Biochemist: The target is the Fe(3+) ions import ATP-binding protein FbpC 2, from Pseudomonadota.

Target sequence: MSDTMLVLDNVHVSYGSKHQRNHVLNGFSLHIGAGEIGCLLGSSGCGKTTALRAIAGFEHVEQGTIYVGGRCVAGDGIHLPPEQRNVGMVFQDYALFPHLTAAQNIAFGLRKQPKEYQHARVHELLDLVELKELAGRYPHEMSGGQQQRIALARALAPQPAVLLLDEPLSSLDPDSRKRLGQEVRDILREAGQTALLVTHSEDEAQLMASKISYLKDGRLISES

Starting minibinder: MKKLDVEIYNPYKRKTVTPPLLGSIDDVEEVLKEAIEFFKEKGDEEAAKIYEEHLEKFRRRYLQ

Backbone model:
């Protein structure tokens, strides 16, 4: 019986020309258990976003392996494309489609599913994020925090094995960050969702994560 | 293998973001067409034009 949902083992990623390579991940290892909210904490440029992109399939993994939901997605001659990895992402800009309502945004990844399934799933997610009254609203009619929760619902809709959050609070006013961070944490916990977030903020990490991994120079240097 | 970058223009912030992988090629083309029609009906010709340009770039990159 496996209780891990995300495993990176000795992952290496670099960029650059054949004359000058920039080694960004340098033997990076990480484990996140099922239903666990992990956090990757570090300064700008330490490799946090590159780690997320490697998990999601947007970076080539030169050495090491990545497993999602018990399945190898990168390494040992394997590189699954992003759409096959069963991974969701929430971006710091949220990136909601401005011409779609909240409900339509949540349903975007479900367009190939039967309509009755889409309606039921969207209803469930709007209830989860406590925004049922906003179903017909467009992004410009919502606050930044409301847009964040709709973006989270959209990412949850396809039921990913792991949800990746890239600086999820950075686009919010400082006064809003603590409250909205608690809301996101509570939503993820209620959903039982395995997640990995990256941030440069110790306070956000302490607020949201059950496991904090510190990244420096492409390596895991400590955990708490 | 194809990485789907979707150009999403927000006319209220006058900003384009390009998130990776939001759906299938068919779904992205459809949503860009929907955006063009939506902003034309709203009378926002600037936004509609931008989405026409995004759709054309998307077709050149992923459908040709």
């Amino acid at each position: 019986m496996s209780d891990t949902m995300l495993v990176l083992d000795n992952v290496h990623v670099s960029y650059g020309s054949k004359h000058q390579r920039n080694h960004v991940l340098n033997g990076f290892s990480l484990h996140i258990g099922a239903g666990e909210i992990g956090c990757l904490l570090g300064s700008s440029g330490c490799g946090k976003t590159t780690a997320l992109r490697a998990i999601a399939g947007f970076e080539h993994v030169e050495q090491g392996t990545i497993y999602v939901g018990g399945r190898c997605v990168a390494g040992d001659g394997i590189h699954l494309p992003p759409e096959q990895r069963n991974v969701g992402m929430v971006f710091q800009d949220y990136a909601l489609f401005p011409h779609l309502t909240a409900a339509q945004n949540i349903a975007f990844g479900l367009r190939k599913q039967p309509k009755e399934y889409q309606h039921a799933r969207v209803h469930e997610l709007l209830d989860l994020v406590e925004l049922k009254e906003l179903a017909g609203r467009y992004p410009h009619e919502m606050s930044g925090g409301q847009q964040q929760r709709i973006a989270l619902a959209r990412a949850l809709a396809p039921q990913p094995a792991v949800l990746l959050l890239d600086e999820p609070l950075s686009s919010l006013d400082p006064d809003s960050r603590k409250r909205l961070g608690q809301e996101v944490r509570d939503i993820l916990r209620e959903a039982g969702q395995t997640a990995l977030l990256v941030t440069h903020s110790e306070d956000e990490a302490q607020l949201m994560a059950s496991k904090i991994s510190y990244l420096k120079d492409g390596r895991l240097i400590s955990e708490s | 293998m194809k990485k789907l970058d979707v150009e999403i223009y927000n006319p209220y912030k006058r900003k384009t973001v390009t998130p990776p992988l939001l759906g299938s090629i068919d779904d992205v083309e459809e949503v860009l067409k929907e955006a063009i029609e939506f902003f034309k009906e709203k009378g926002d010709e600037e936004a509609a034009k931008i989405y026409e340009e995004h759709l054309e770039k998307f077709r050149r990159r992923y459908l040709q």

Structural biologist: Every structure and outcome here is a computed prediction, untested by experiment.

Biochemist: The first step swaps in E30Q and Y51L. Is that predicted to strengthen or weaken binding?

Structural biologist: To weaken it greatly. The binder's helical Glu30 forms a salt bridge with target Arg111, while its Tyr51, on the second helix, grazes target Pro98. The variant cannot be placed reliably. Losing the charge may matter, but either swap could be responsible. The starting design remains our template, the best so far.

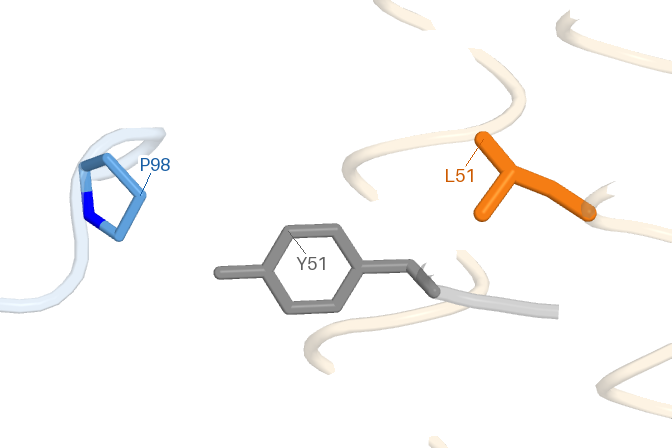
Y51L overlaid on the earlier pose near Pro98, with the old side chain gray, the new one orange and target residues blue. The close-ups each come from a single predicted structure, whose polar contacts are dashed; some don't hold up in repeat predictions, and the text doesn't count them.

Biochemist: Do F38N and F39L together favour binding or disfavour it?

Structural biologist: The prediction strongly disfavours them. On the binder's first helix, Phe38 rests against the target's His99 and Tyr138, and Phe39 against its Pro98 and His99. Removing both rings plausibly strips away a broad contact surface, though the variant's position is uncertain.

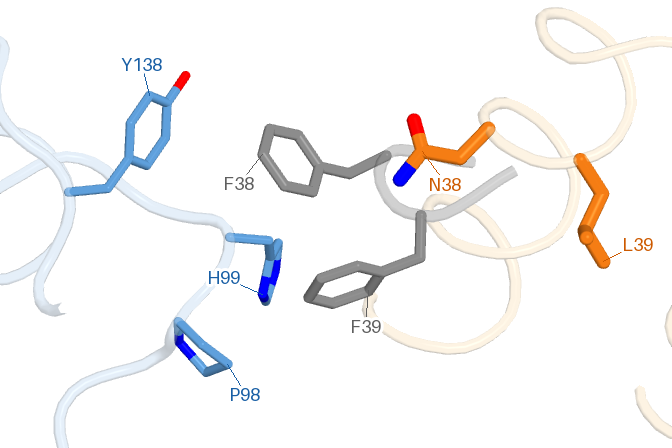
F38N and F39L overlaid on the earlier pose near Pro98, His99 and Tyr138.

Biochemist: I'm considering ordering P11F. Should it bind better or worse than the template?

Structural biologist: Much worse, as modelled. The binder's Pro11 sits in a loop against target Pro98, and with phenylalanine no dependable pose emerges. Proline's compact ring may both fit the site and hold the loop's shape.

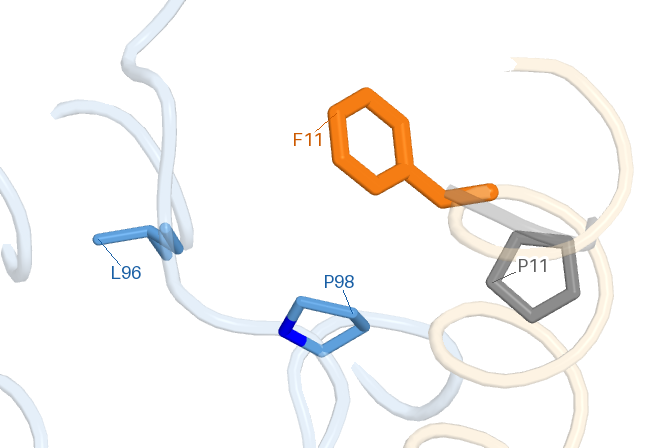
P11F overlaid on the earlier pose near Leu96 and Pro98.

Biochemist: Is I8Y predicted to strengthen or weaken binding?

Structural biologist: To weaken it sharply. Ile8, on the binder's second strand, meets the target's Ala95 and Phe97. Tyrosine may be too bulky for that nonpolar patch, but the complex is too uncertain to show it.

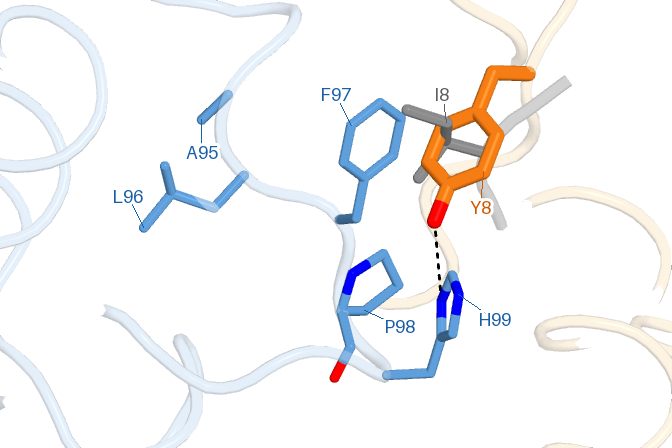
I8Y with target Ala95, Phe97 and Pro98.

Biochemist: Does pairing P11V with L21T favour binding?

Structural biologist: It is predicted to disfavour it heavily. The binder loses the proline that meets target Pro98, along with a strand leucine that brushes target Phe58 and Pro82. Without a trustworthy pose, I can't divide the blame.

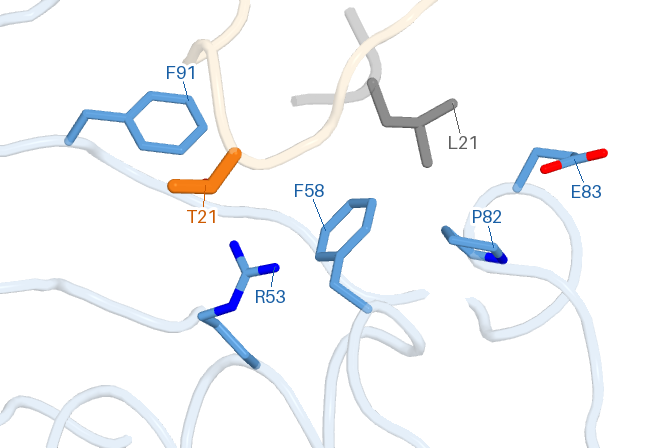
L21T overlaid on the earlier pose near Phe58, Pro82 and Phe91.

Biochemist: Would K3W bind better or worse than the template?

Structural biologist: Better, by prediction. Lys3, on the binder's first strand, touches target Phe58 but puts a positive charge near target Arg53. Tryptophan keeps Phe58, reaches the target's Pro82, Glu83, Gly88 and Met89, and hydrogen-bonds to the Pro82 backbone. It probably both relieves repulsion and covers more surface.

Elsewhere, binder Asp26 gains a salt bridge with target Lys112, and binder Val28 and Tyr51 settle against target Phe108 and Pro98, respectively. Binder Pro19 leaves target Phe91, and binder Pro20 leaves target Phe58. K3W joins the template.

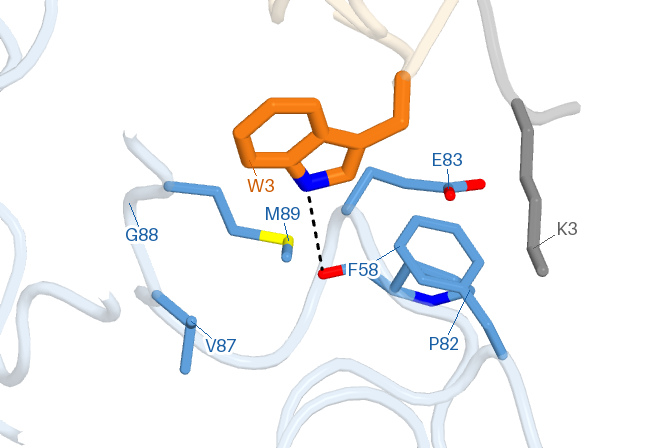
K3W in the new pose with Phe58, Pro82, Glu83, Gly88 and Met89.

Biochemist: Is A35N expected to strengthen or weaken binding?

Structural biologist: To weaken it substantially. Ala35, in the binder's first helix, lies against target His99 and hydrogen-bonds to it through the backbone. Asparagine also touches and hydrogen-bonds to His99, and binder Val31 and Glu34 add contacts there, but binder Asp26 loses its bridge to target Lys112. The contacts don't readily explain so large a drop.

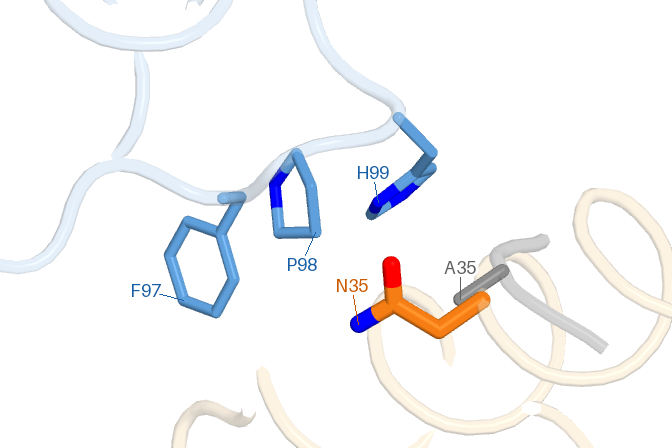
A35N with target Phe97, Pro98 and His99.

Biochemist: Does P20W favour binding or disfavour it?

Structural biologist: Neither, the prediction suggests. Pro20, on the binder's fourth strand, contacts target Phe91. Tryptophan keeps that and reaches target Phe58, so there seems to be room for a big ring, but no clear reward. Proline stays.

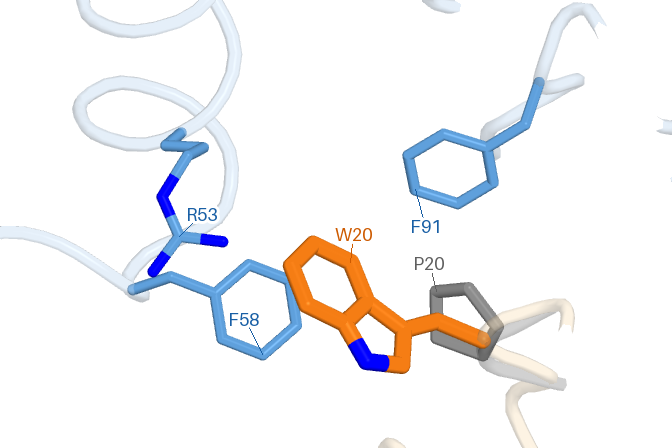
P20W with target Arg53, Phe58 and Phe91.

Biochemist: If I order F39Y, should I expect better or worse binding?

Structural biologist: About the same predicted binding. The binder's ring moves from the target's Pro98 to its His99. Binder Ile8 picks up Pro98 while binder Tyr51 lets go of it. These exchanges may cancel out, and the template keeps phenylalanine.

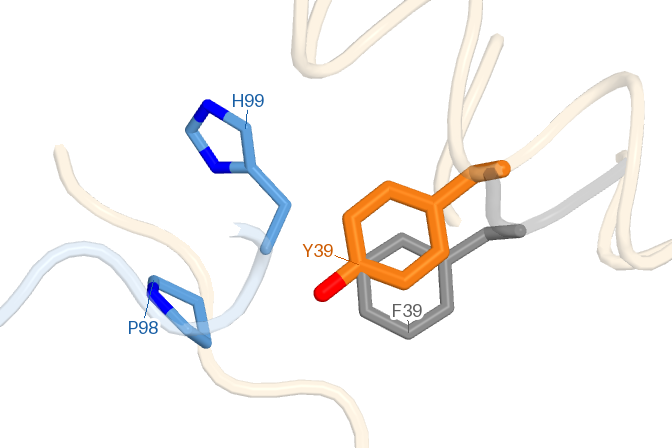
F39Y with target Pro98 and His99.

Biochemist: Are I25A and D27T together predicted to strengthen or weaken binding?

Structural biologist: To strengthen it. Both lie in the binder's first helix, where position 25 has no consistent target contact before or after. Asp27 touches target Arg111 and forms a salt bridge with target Lys112. Threonine gives up the bridge but lies against target Phe108 and Arg111, and binder Val31 now reaches Arg111 too. An uncharged side chain may suit the phenylalanine's surroundings, though neither swap is tried alone. Both enter the template.

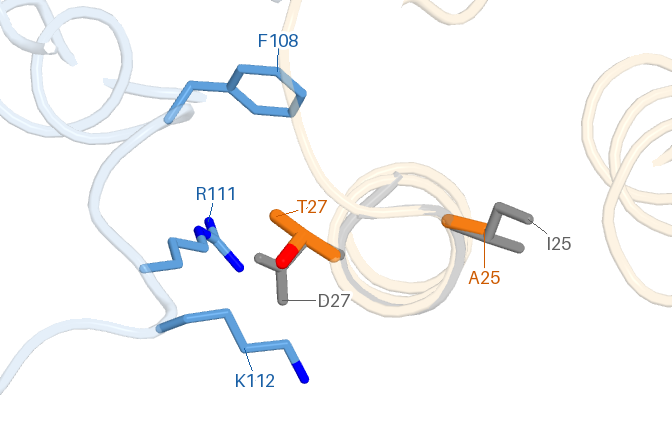
D27T and I25A with target Phe108, Arg111 and Lys112.

Biochemist: Does V17L favour binding or disfavour it?

Structural biologist: Neither, as computed. Val17, on the binder's third strand, touches the target's Asp93 and Ala95. Leucine retains only Ala95, so that Asp93 contact appears dispensable. Valine remains.

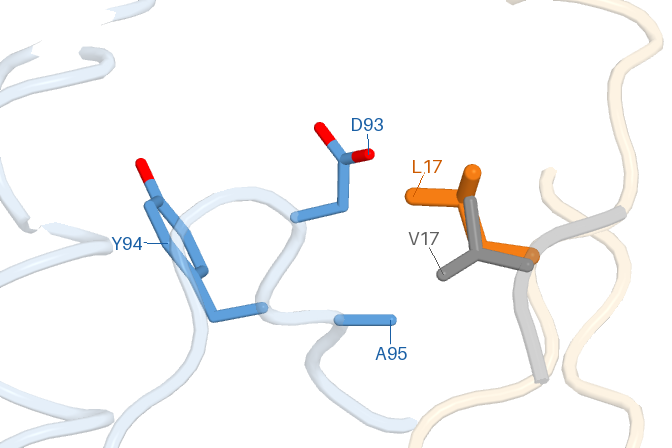
V17L with target Asp93 and Ala95.

Biochemist: Would I8V with T27V bind better or worse than the template?

Structural biologist: The model puts them about level. The binder's Val8 meets target Ala95 and Phe97, as isoleucine does. Its Val27 keeps target Phe108 and Arg111 and adds Lys112, while its Val31 loses Arg111. These modest changes to branched side chains seem tolerated together, but aren't carried forward.

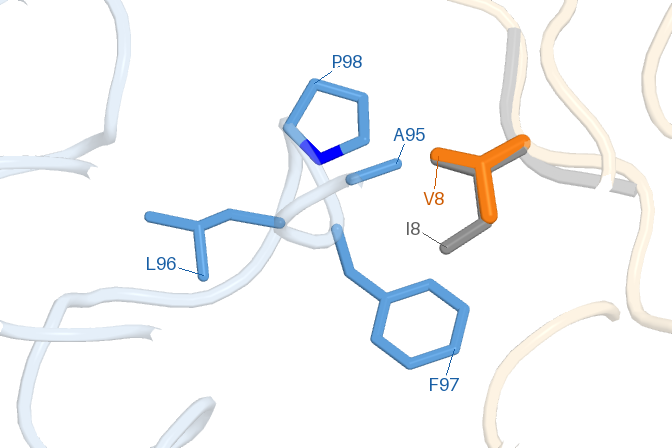
I8V with target Ala95 and Phe97.

Biochemist: Is P11V alone, on the present template, predicted to strengthen or weaken binding?

Structural biologist: To weaken it. The binder's proline rests on target Pro98, whereas valine finds no lasting contact. Together with the phenylalanine result, this suggests the loop needs proline's shape or rigidity, beyond simple hydrophobicity.

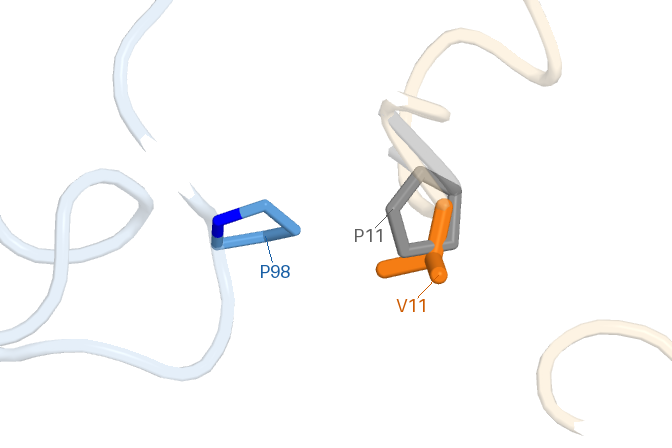
P11V with target Pro98.

Biochemist: Does I8Y favour or disfavour binding on this template?

Structural biologist: It is again predicted to disfavour it strongly. Tyrosine keeps target Phe97 but loses Ala95. The binder's Met1, Trp3 and Val6 also lose their contacts with the target's Gly109, Gly88 and Phe97, respectively. Binder Lys15 gains a salt bridge with target Asp93, apparently too little compensation. The larger ring may push neighbouring parts of the binder out of place.

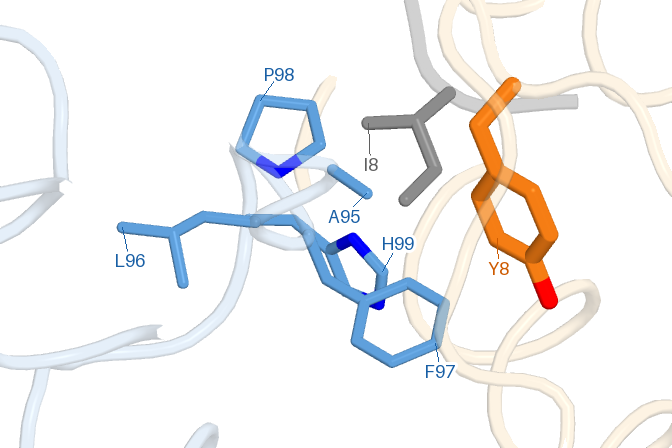
I8Y with target Ala95, Phe97 and Pro98.

Biochemist: Should P20E with G23F bind better or worse, if I order it?

Structural biologist: Far worse, according to the prediction. On the binder's fourth strand, Glu20 only skims target Phe91, which proline contacts more fully. Phe23 lies against target Phe108 and Gly109, where glycine just grazes Phe108. Binder Leu21 shifts from target Phe108 to Phe91, and binder Phe39 gains target His99, but binder Met1 and Trp3 lose target Gly109 and Gly88. A charge beside an aromatic ring, crowding at position 23, or both could be responsible.

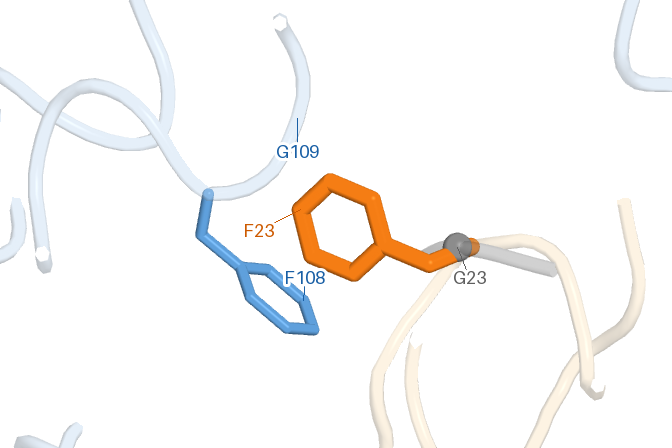
G23F in the new pose with target Phe108 and Gly109.

Biochemist: Which design comes out best overall?

Structural biologist: The template carrying K3W, I25A and D27T. Its predicted binding is far better than the starting design's, and its interface is modelled with confidence.

Final sequence: MKWLDVEIYNPYKRKTVTPPLLGSADTVEEVLKEAIEFFKEKGDEEAAKIYEEHLEKFRRRYLQ

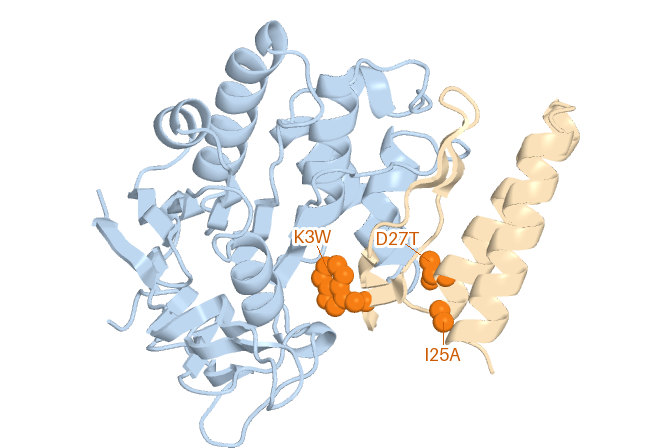
The final complex, with the target pale blue, the binder pale orange and side chains that differ from the start as orange spheres.

Biochemist: What does this target want from a binder?

Structural biologist: The predictions favour broad, mostly nonpolar contact. At binder position 3, they prefer tryptophan, spanning the target's Phe58, Pro82 and Met89, to a positive charge near its Arg53. Position 8 suits a compact branched residue against target Ala95 and Phe97, and position 11 suits proline against target Pro98.

Along the first helix, they favour a small uncharged residue at 27 by target Phe108, with the caveat that this gain comes alongside Ala25. Binder Ala35 suits target His99, and aromatic rings at 38 and 39 cover the target's Pro98, His99 and Tyr138. The binder's Leu21 and Val31 both contact target Phe97 and Phe108 in the final model. Binder Asp26 pairs with target Lys112, and binder Glu30 and Glu34 with target Arg111, though no step isolates these salt bridges.

The predictions argue against tyrosine at 8, phenylalanine or valine at 11, asparagine at 35, removing both rings at 38 and 39, and the pairs E30Q with Y51L and P20E with G23F. Extra contacts alone, as with P20W or A35N, don't ensure better predicted binding.